Engineer: What surface does this minibinder cover? The target is a bacterial anti-sigma factor antagonist.

Target sequence: MSFTLDRAEDVLTVAVDGQLIVTNRQEFKQAILDAADQGVRIVIVDFTHTGYIDSSGLGALVSLSRRLRDVNGDLRLVGLNDDLRTLFELTRLDALFPLFASRADALASR

Starting binder: NSLFYSRETIIAFEILKDIKDHYKELVEKLKSGAMPPEEAKEEIKKAKIAIQMIKDIIKNMEEH

Co-folded model of the target and the binder:
Amino acid sequence: MSFTLDRAEDVLTVAVDGQLIVTNRQEFKQAILDAADQGVRIVIVDFTHTGYIDSSGLGALVSLSRRLRDVNGDLRLVGLNDDLRTLFELTRLDALFPLFASRADALASR
Amino acid sequence: NSLFYSRETIIAFEILKDIKDHYKELVEKLKSGAMPPEEAKEEIKKAKIAIQMIKDIIKNMEEH
Repeated sequence: MSFTLDRAEDVLTVAVDGQLIVTNRQEFKQAILDAADQGVRIVIVDFTHTGYIDSSGLGALVSLSRRLRDVNGDLRLVGLNDDLRTLFELTRLDALFPLFASRADALASR
Repeated sequence: NSLFYSRETIIAFEILKDIKDHYKELVEKLKSGAMPPEEAKEEIKKAKIAIQMIKDIIKNMEEH
């Protein structure tokens, strides 16, 4: 299993181990949507141990951001390595997602 | 679903437009010599990659 989920009240933390790509993005997306259906509003995705994200994984993140916004929640990203941060800047996706250095920083922005 | 778009979809199209405009500006700078050629060519390469990735992201959003 490439994802570890930890929920506290309306906050879900999802740690992605390895990569977020076409073969696992739907499992990732469904787990978060199921949590949102159960009342989660803030989702923190922790990429600390993530080496790669493809366009399918990025698309899942954008789709989830839309779905969470529909219920007045949001998707917050932490732990992007330098290569992944460069990818987000290159694609200007940092305009869509709150990017944080740590889970603590992401939580403090409630 | 082509009748209206989510906020995220609108933003993605705006990003695509902005990067395409940036690409066109870089090509003009290369042609006019307003920018060092090696720098311009590298930025053009980056812009092309970003355009393709944003197009792929939009496609993935529209399928769901």

Analyst: A mostly helical face that mixes hydrophobic, small polar and charged side chains. All the structures and binding changes here come from computation, not measurement.

Engineer: Call the best design so far the baseline. How do the binder swaps I11W and I57N together affect the thermodynamic favourability of binding?

Analyst: It is predicted to go down. The first helix gains bulk and the second loses a hydrophobic side chain, but neither design has a reliable placement on the target, so contacts can't explain it.

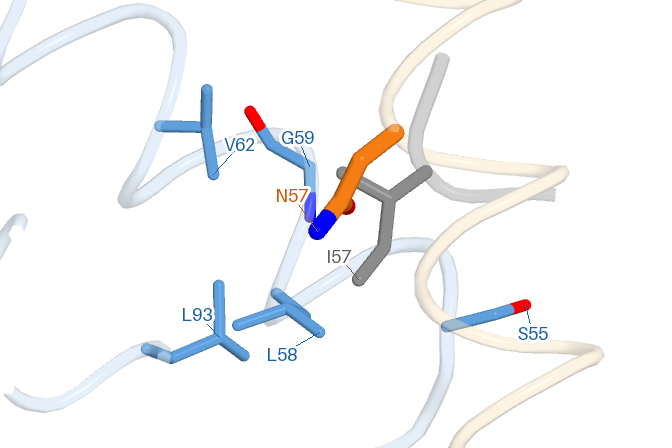
I57N near target L58, G59 and V62, with the old side chain gray, the new one orange and target residues blue. Throughout, dashed lines are the polar contacts of just the one model drawn; a bond that most other predictions lack is treated as absent in the text.

Engineer: Rate E8N as positive, negative or null for affinity.

Analyst: Negative, in the prediction. The first helix loses a negative charge, but the binding geometry is again too uncertain to interpret. The start remains the baseline.

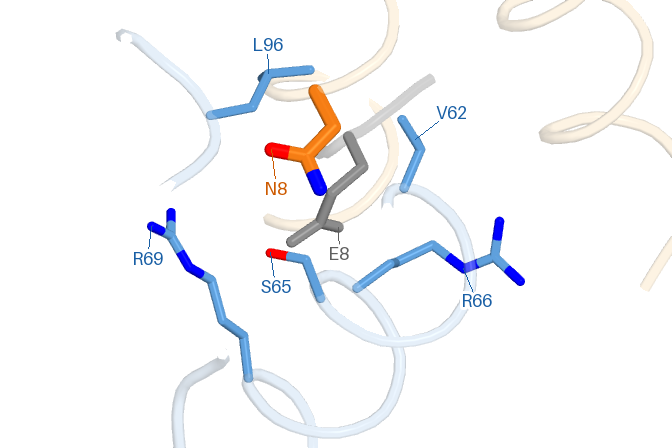
E8N near target S65, R66 and R69.

Engineer: Is the variant with D18Q and N60Q stronger or weaker?

Analyst: Much stronger, as modelled, and both swaps carry forward. The binder now has a defined position: Q18 on its first helix hydrogen-bonds to target R92, and Q60 on its second to the backbone of target S55. Glutamine's extra reach may help, though neither swap can take sole credit.

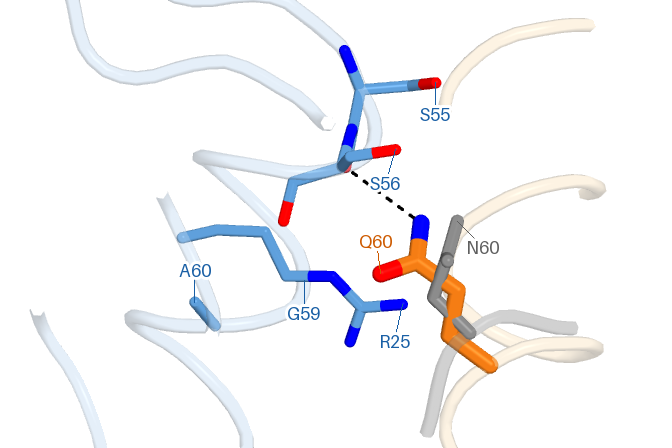
N60Q near target R25, S55 and S56.

Engineer: How's binding affected by I54L?

Analyst: Negatively, by prediction. On the second helix, I54 rests against target T91 and L93, whereas leucine only grazes T91. Isoleucine's branching apparently fits better, and it stays.

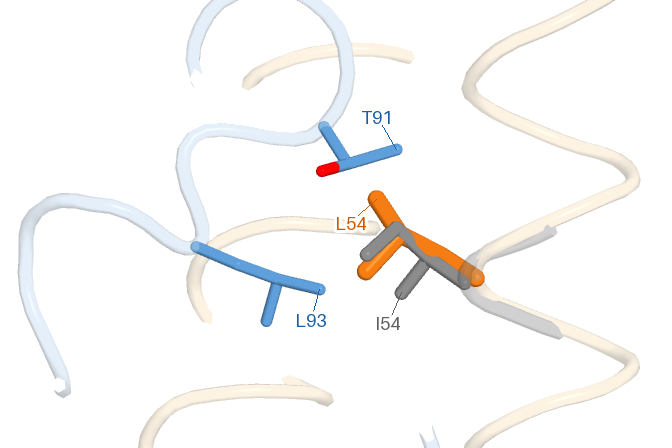
I54L near target T91 and L93.

Engineer: Should I expect H64E to boost binding?

Analyst: Yes, a large boost is predicted. The binder's terminal histidine has no lasting partner, while glutamate forms salt bridges with target K29 and R66 and a hydrogen bond to S63. An acid seems to suit this basic patch, and E64 joins the baseline.

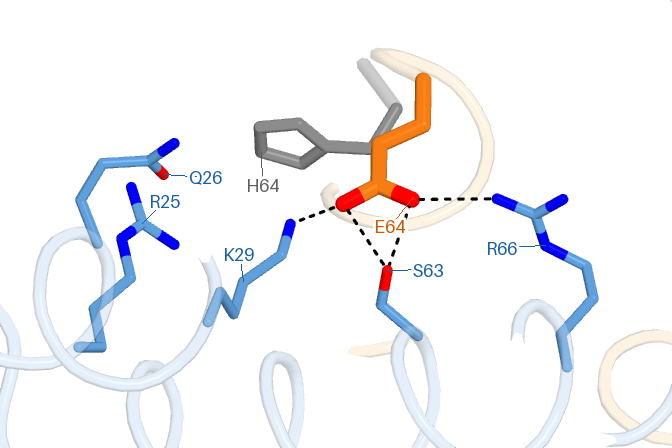
H64E near target K29, S63 and R66.

Engineer: What do R7P and E8K do to the favourability of binding?

Analyst: It falls sharply in the model, so both are dropped. On the first helix, R7 touches target R69 despite their like charges, and proline loses that contact. Binder E8 lies against target V62, S65 and R66, hydrogen-bonds to S65 and forms a salt bridge with R69; lysine keeps only the R66 contact. Charge reversal beside arginines could hurt, as could proline in a helix.

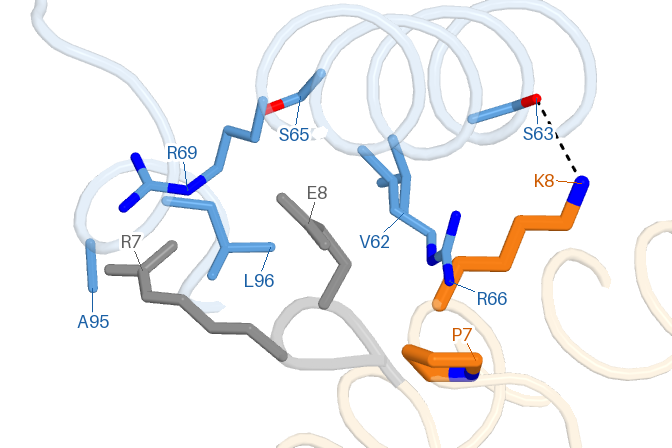
E8K and R7P near target V62, S65, R66 and R69.

Engineer: Is Q60M positive, negative or null for affinity?

Analyst: Null is the prediction, so Q60 stays. In this baseline it hydrogen-bonds to target R25 and the S55 backbone. Methionine instead leans on target S56 and G59, perhaps an even trade of polar bonds for packing.

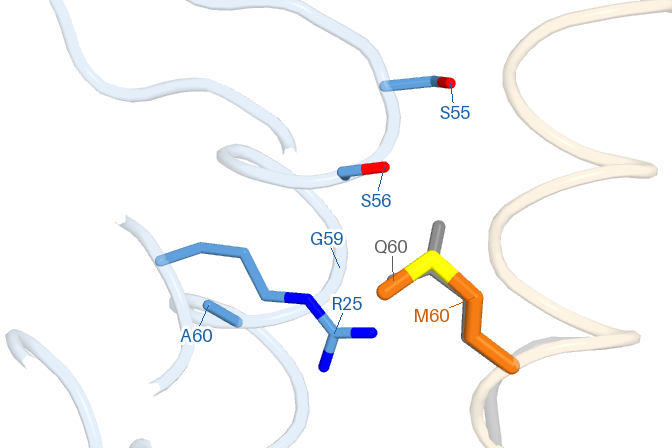
Q60M near target R25, S55, S56 and G59.

Engineer: Pick the word for the K46W variant's binding: stronger or weaker?

Analyst: Far weaker, as computed, so lysine stays. Either side chain reaches target L90 from the second helix, but with tryptophan, binder A50 loses its own L90 contact. The bulky ring may keep the helix from seating closely.

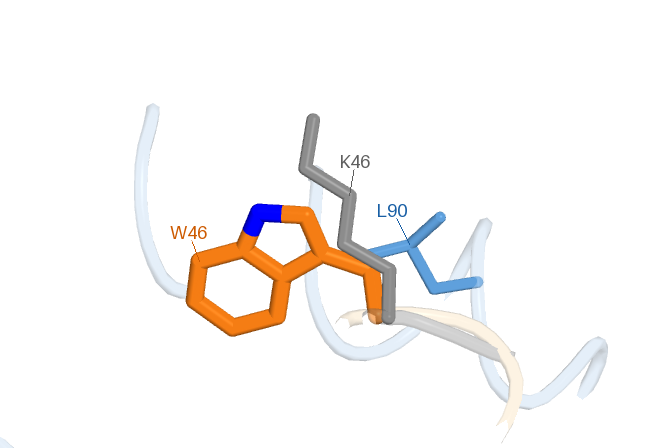
K46W near target L90.

Engineer: How's binding affected by A12L?

Analyst: Positively, in the model, and L12 enters the baseline. Alanine makes no consistent contact, while leucine extends from the first helix to target L96. Binder M61 also gains contact with target S63 and R66. Fuller packing probably accounts for the gain.

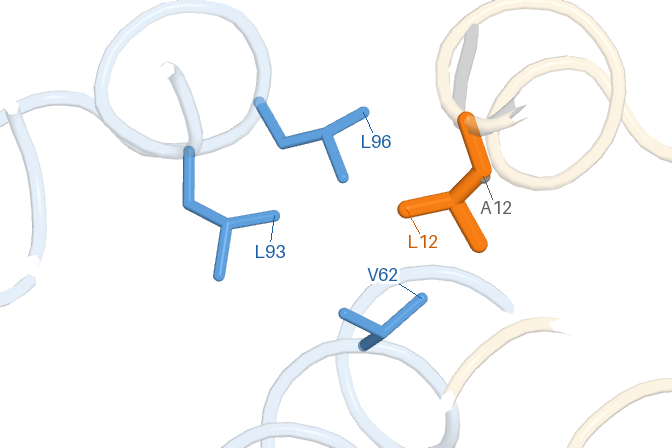
A12L near target V62, L93 and L96.

Engineer: Should I expect a boost from Q18E?

Analyst: No, expect little change. Binder Q18 now only brushes target R92. Glutamate makes a salt bridge there, while binder E8 loses its packing against target S65. The cost of shedding water may offset the new charge pair. Q18 stays.

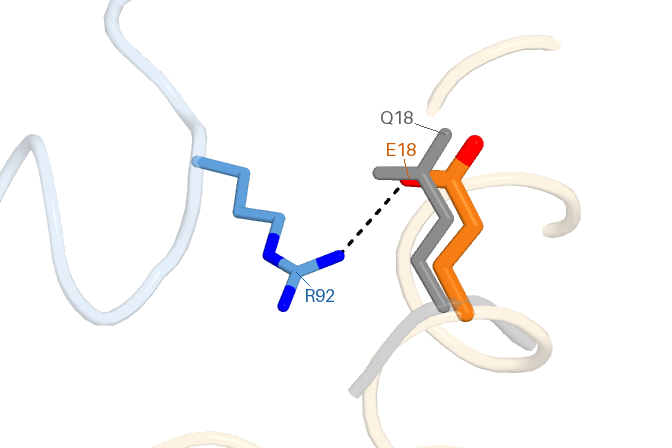
Q18E near target R92.

Engineer: How does I57T affect the favourability of binding?

Analyst: It drops steeply in the prediction, so isoleucine stays. Binder I57 spans target L58, G59 and V62, while threonine reaches only L58. Binder Q60 also trades its bond to the target's S55 backbone for one to S56, and binder M61 loses target R66. A smaller, polar residue probably covers this nonpolar patch poorly.

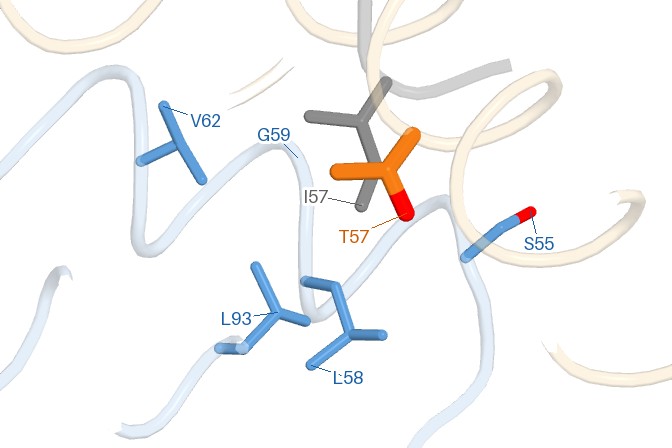
I57T near target L58, G59 and V62.

Engineer: Rate I19L with K46L for affinity.

Analyst: Null, as modelled, and neither is kept. On the first helix, I19 touches target T91 and R92, but leucine only R92. Binder L46 meets target L90 as lysine does, suggesting that an aliphatic chain suffices there. Elsewhere, binder E8 gains a hydrogen bond to target S65 and binder L12 loses target L96, so effects may cancel.

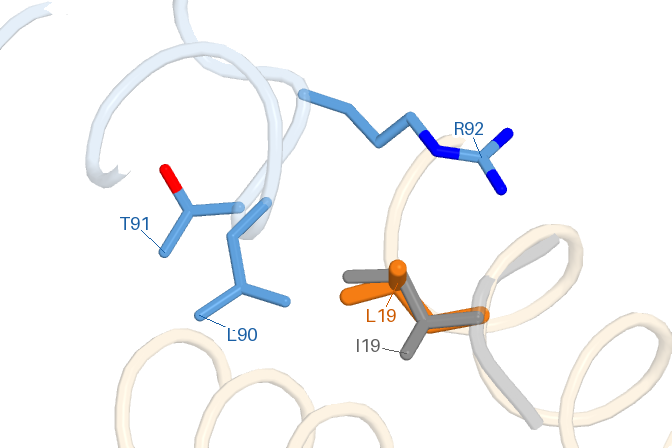
I19L near target L90, T91 and R92.

Engineer: Stronger or weaker with M61L?

Analyst: Neither; predicted binding is about equal, and M61 stays. From the second helix, methionine covers target V62, S63 and R66. Leucine keeps V62 and S63, which appears to be enough.

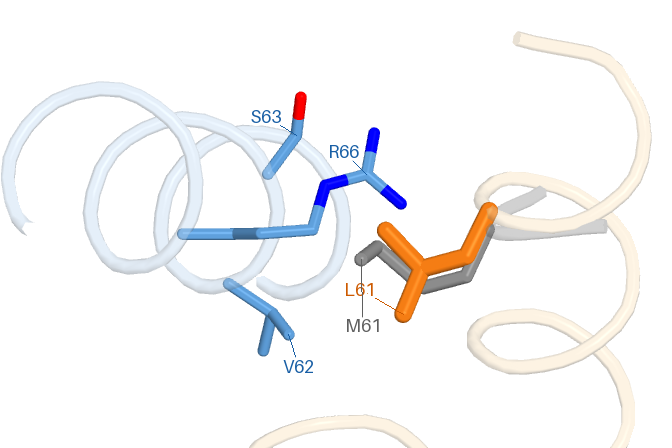
M61L near target V62, S63 and R66.

Engineer: How's binding affected by I15V with M53H?

Analyst: Negatively, as computed, so neither carries forward. Binder residue 15 touches target R92 either way. On the second helix, M53 sits against target S55, L87 and T91; histidine hydrogen-bonds to S55 and keeps the others. A polar ring beside L87 or the smaller valine might be responsible, but the contacts don't settle it.

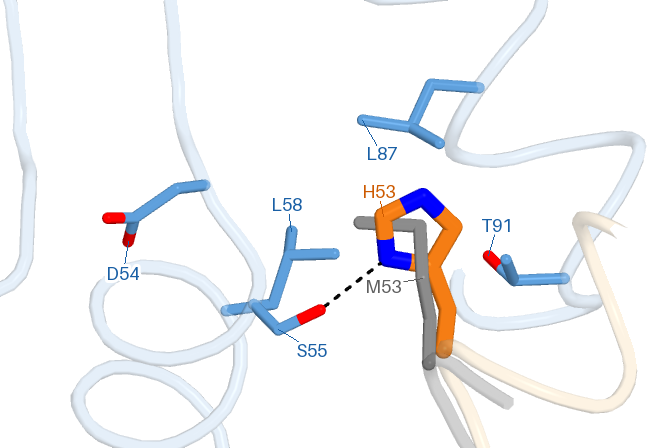
M53H near target S55, L87 and T91.

Engineer: Should I expect I19N to boost binding?

Analyst: No, expect a decline. Asparagine exchanges isoleucine's packing against target T91 and R92 for a hydrogen bond to the T91 backbone. That presumably fails to repay the lost nonpolar contact, and I19 stays.

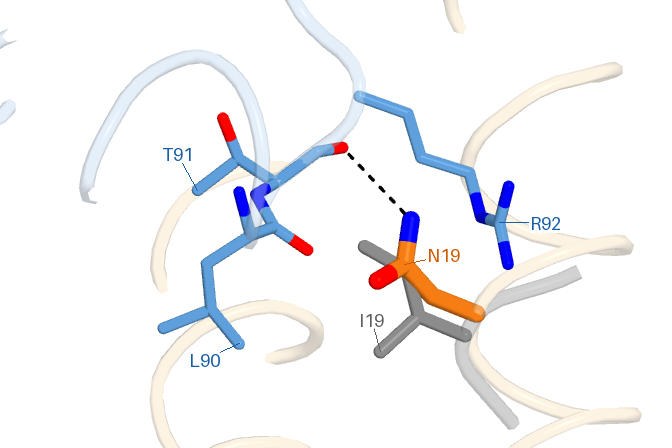
I19N near target L90, T91 and R92.

Engineer: How do L3P and M61L affect the favourability of binding?

Analyst: It is essentially unaffected in the model, and the baseline holds. Binder residue 3 lies in a loop and doesn't engage the target steadily in either form. Binder L61 again keeps target V62 and S63 while losing R66.

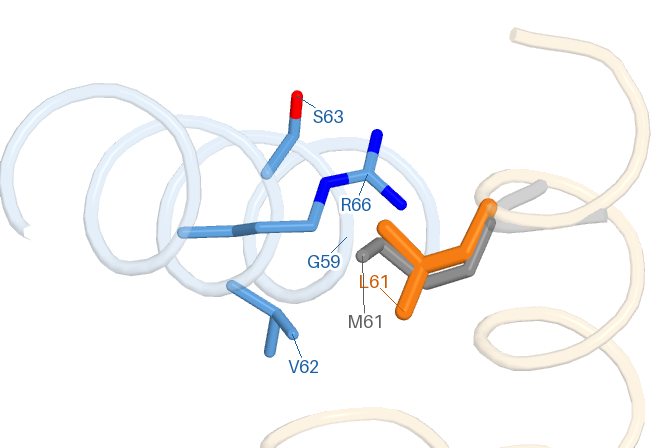
M61L near target G59, V62, S63 and R66.

Engineer: Rate M53Y as positive, negative or null for affinity.

Analyst: Null, by prediction, so M53 stays. Tyrosine retains target S55, L87 and T91 and adds L58, while binder D56 gains contact with target S55. There seems to be room for a ring, but no reward for it.

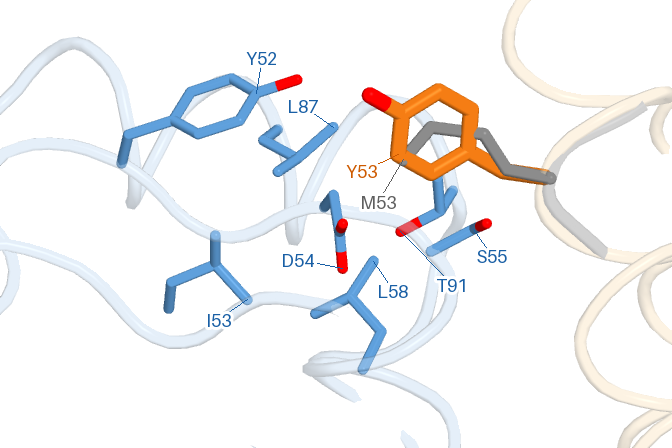
M53Y near target S55, L58, L87 and T91.

Engineer: Which design comes out best overall?

Analyst: The one carrying A12L, D18Q, N60Q and H64E, predicted to bind far better than the start: NSLFYSRETIILFEILKQIKDHYKELVEKLKSGAMPPEEAKEEIKKAKIAIQMIKDIIKQMEEE

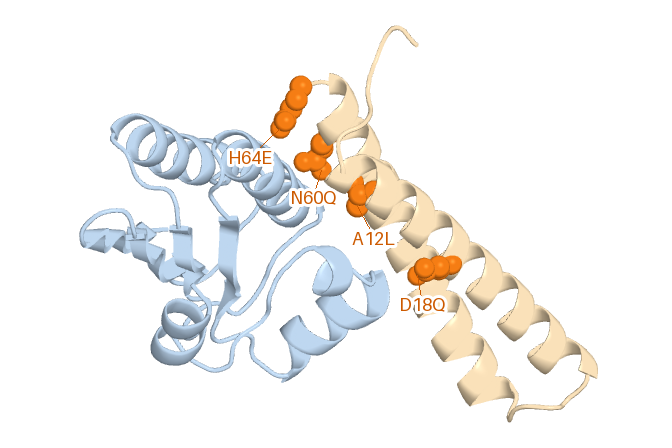
The final complex, with the target pale blue, the binder pale orange and side chains that differ from the start as orange spheres.

Engineer: So what does this target want from a binder?

Analyst: The predictions favour a hydrophobic centre with acids facing the target's basic edge. In the centre, that means isoleucine at binder 57 over target L58, G59 and V62, and isoleucine at binder 54 against target T91 and L93. Around them, they favour binder L12 against target L96, aliphatic side chains at binder 19 and 61, and methionine or tyrosine at binder 53.

At the edge, they favour binder E8 facing target R69 and binder E64 facing target K29 and R66. Binder 18 accepts glutamine or glutamate, and binder 60 glutamine or methionine.

On the binder, they argue against polar residues at 19 or 57, leucine at 54, tryptophan at 46 and asparagine at 8, as well as the pairs R7P with E8K and I15V with M53H.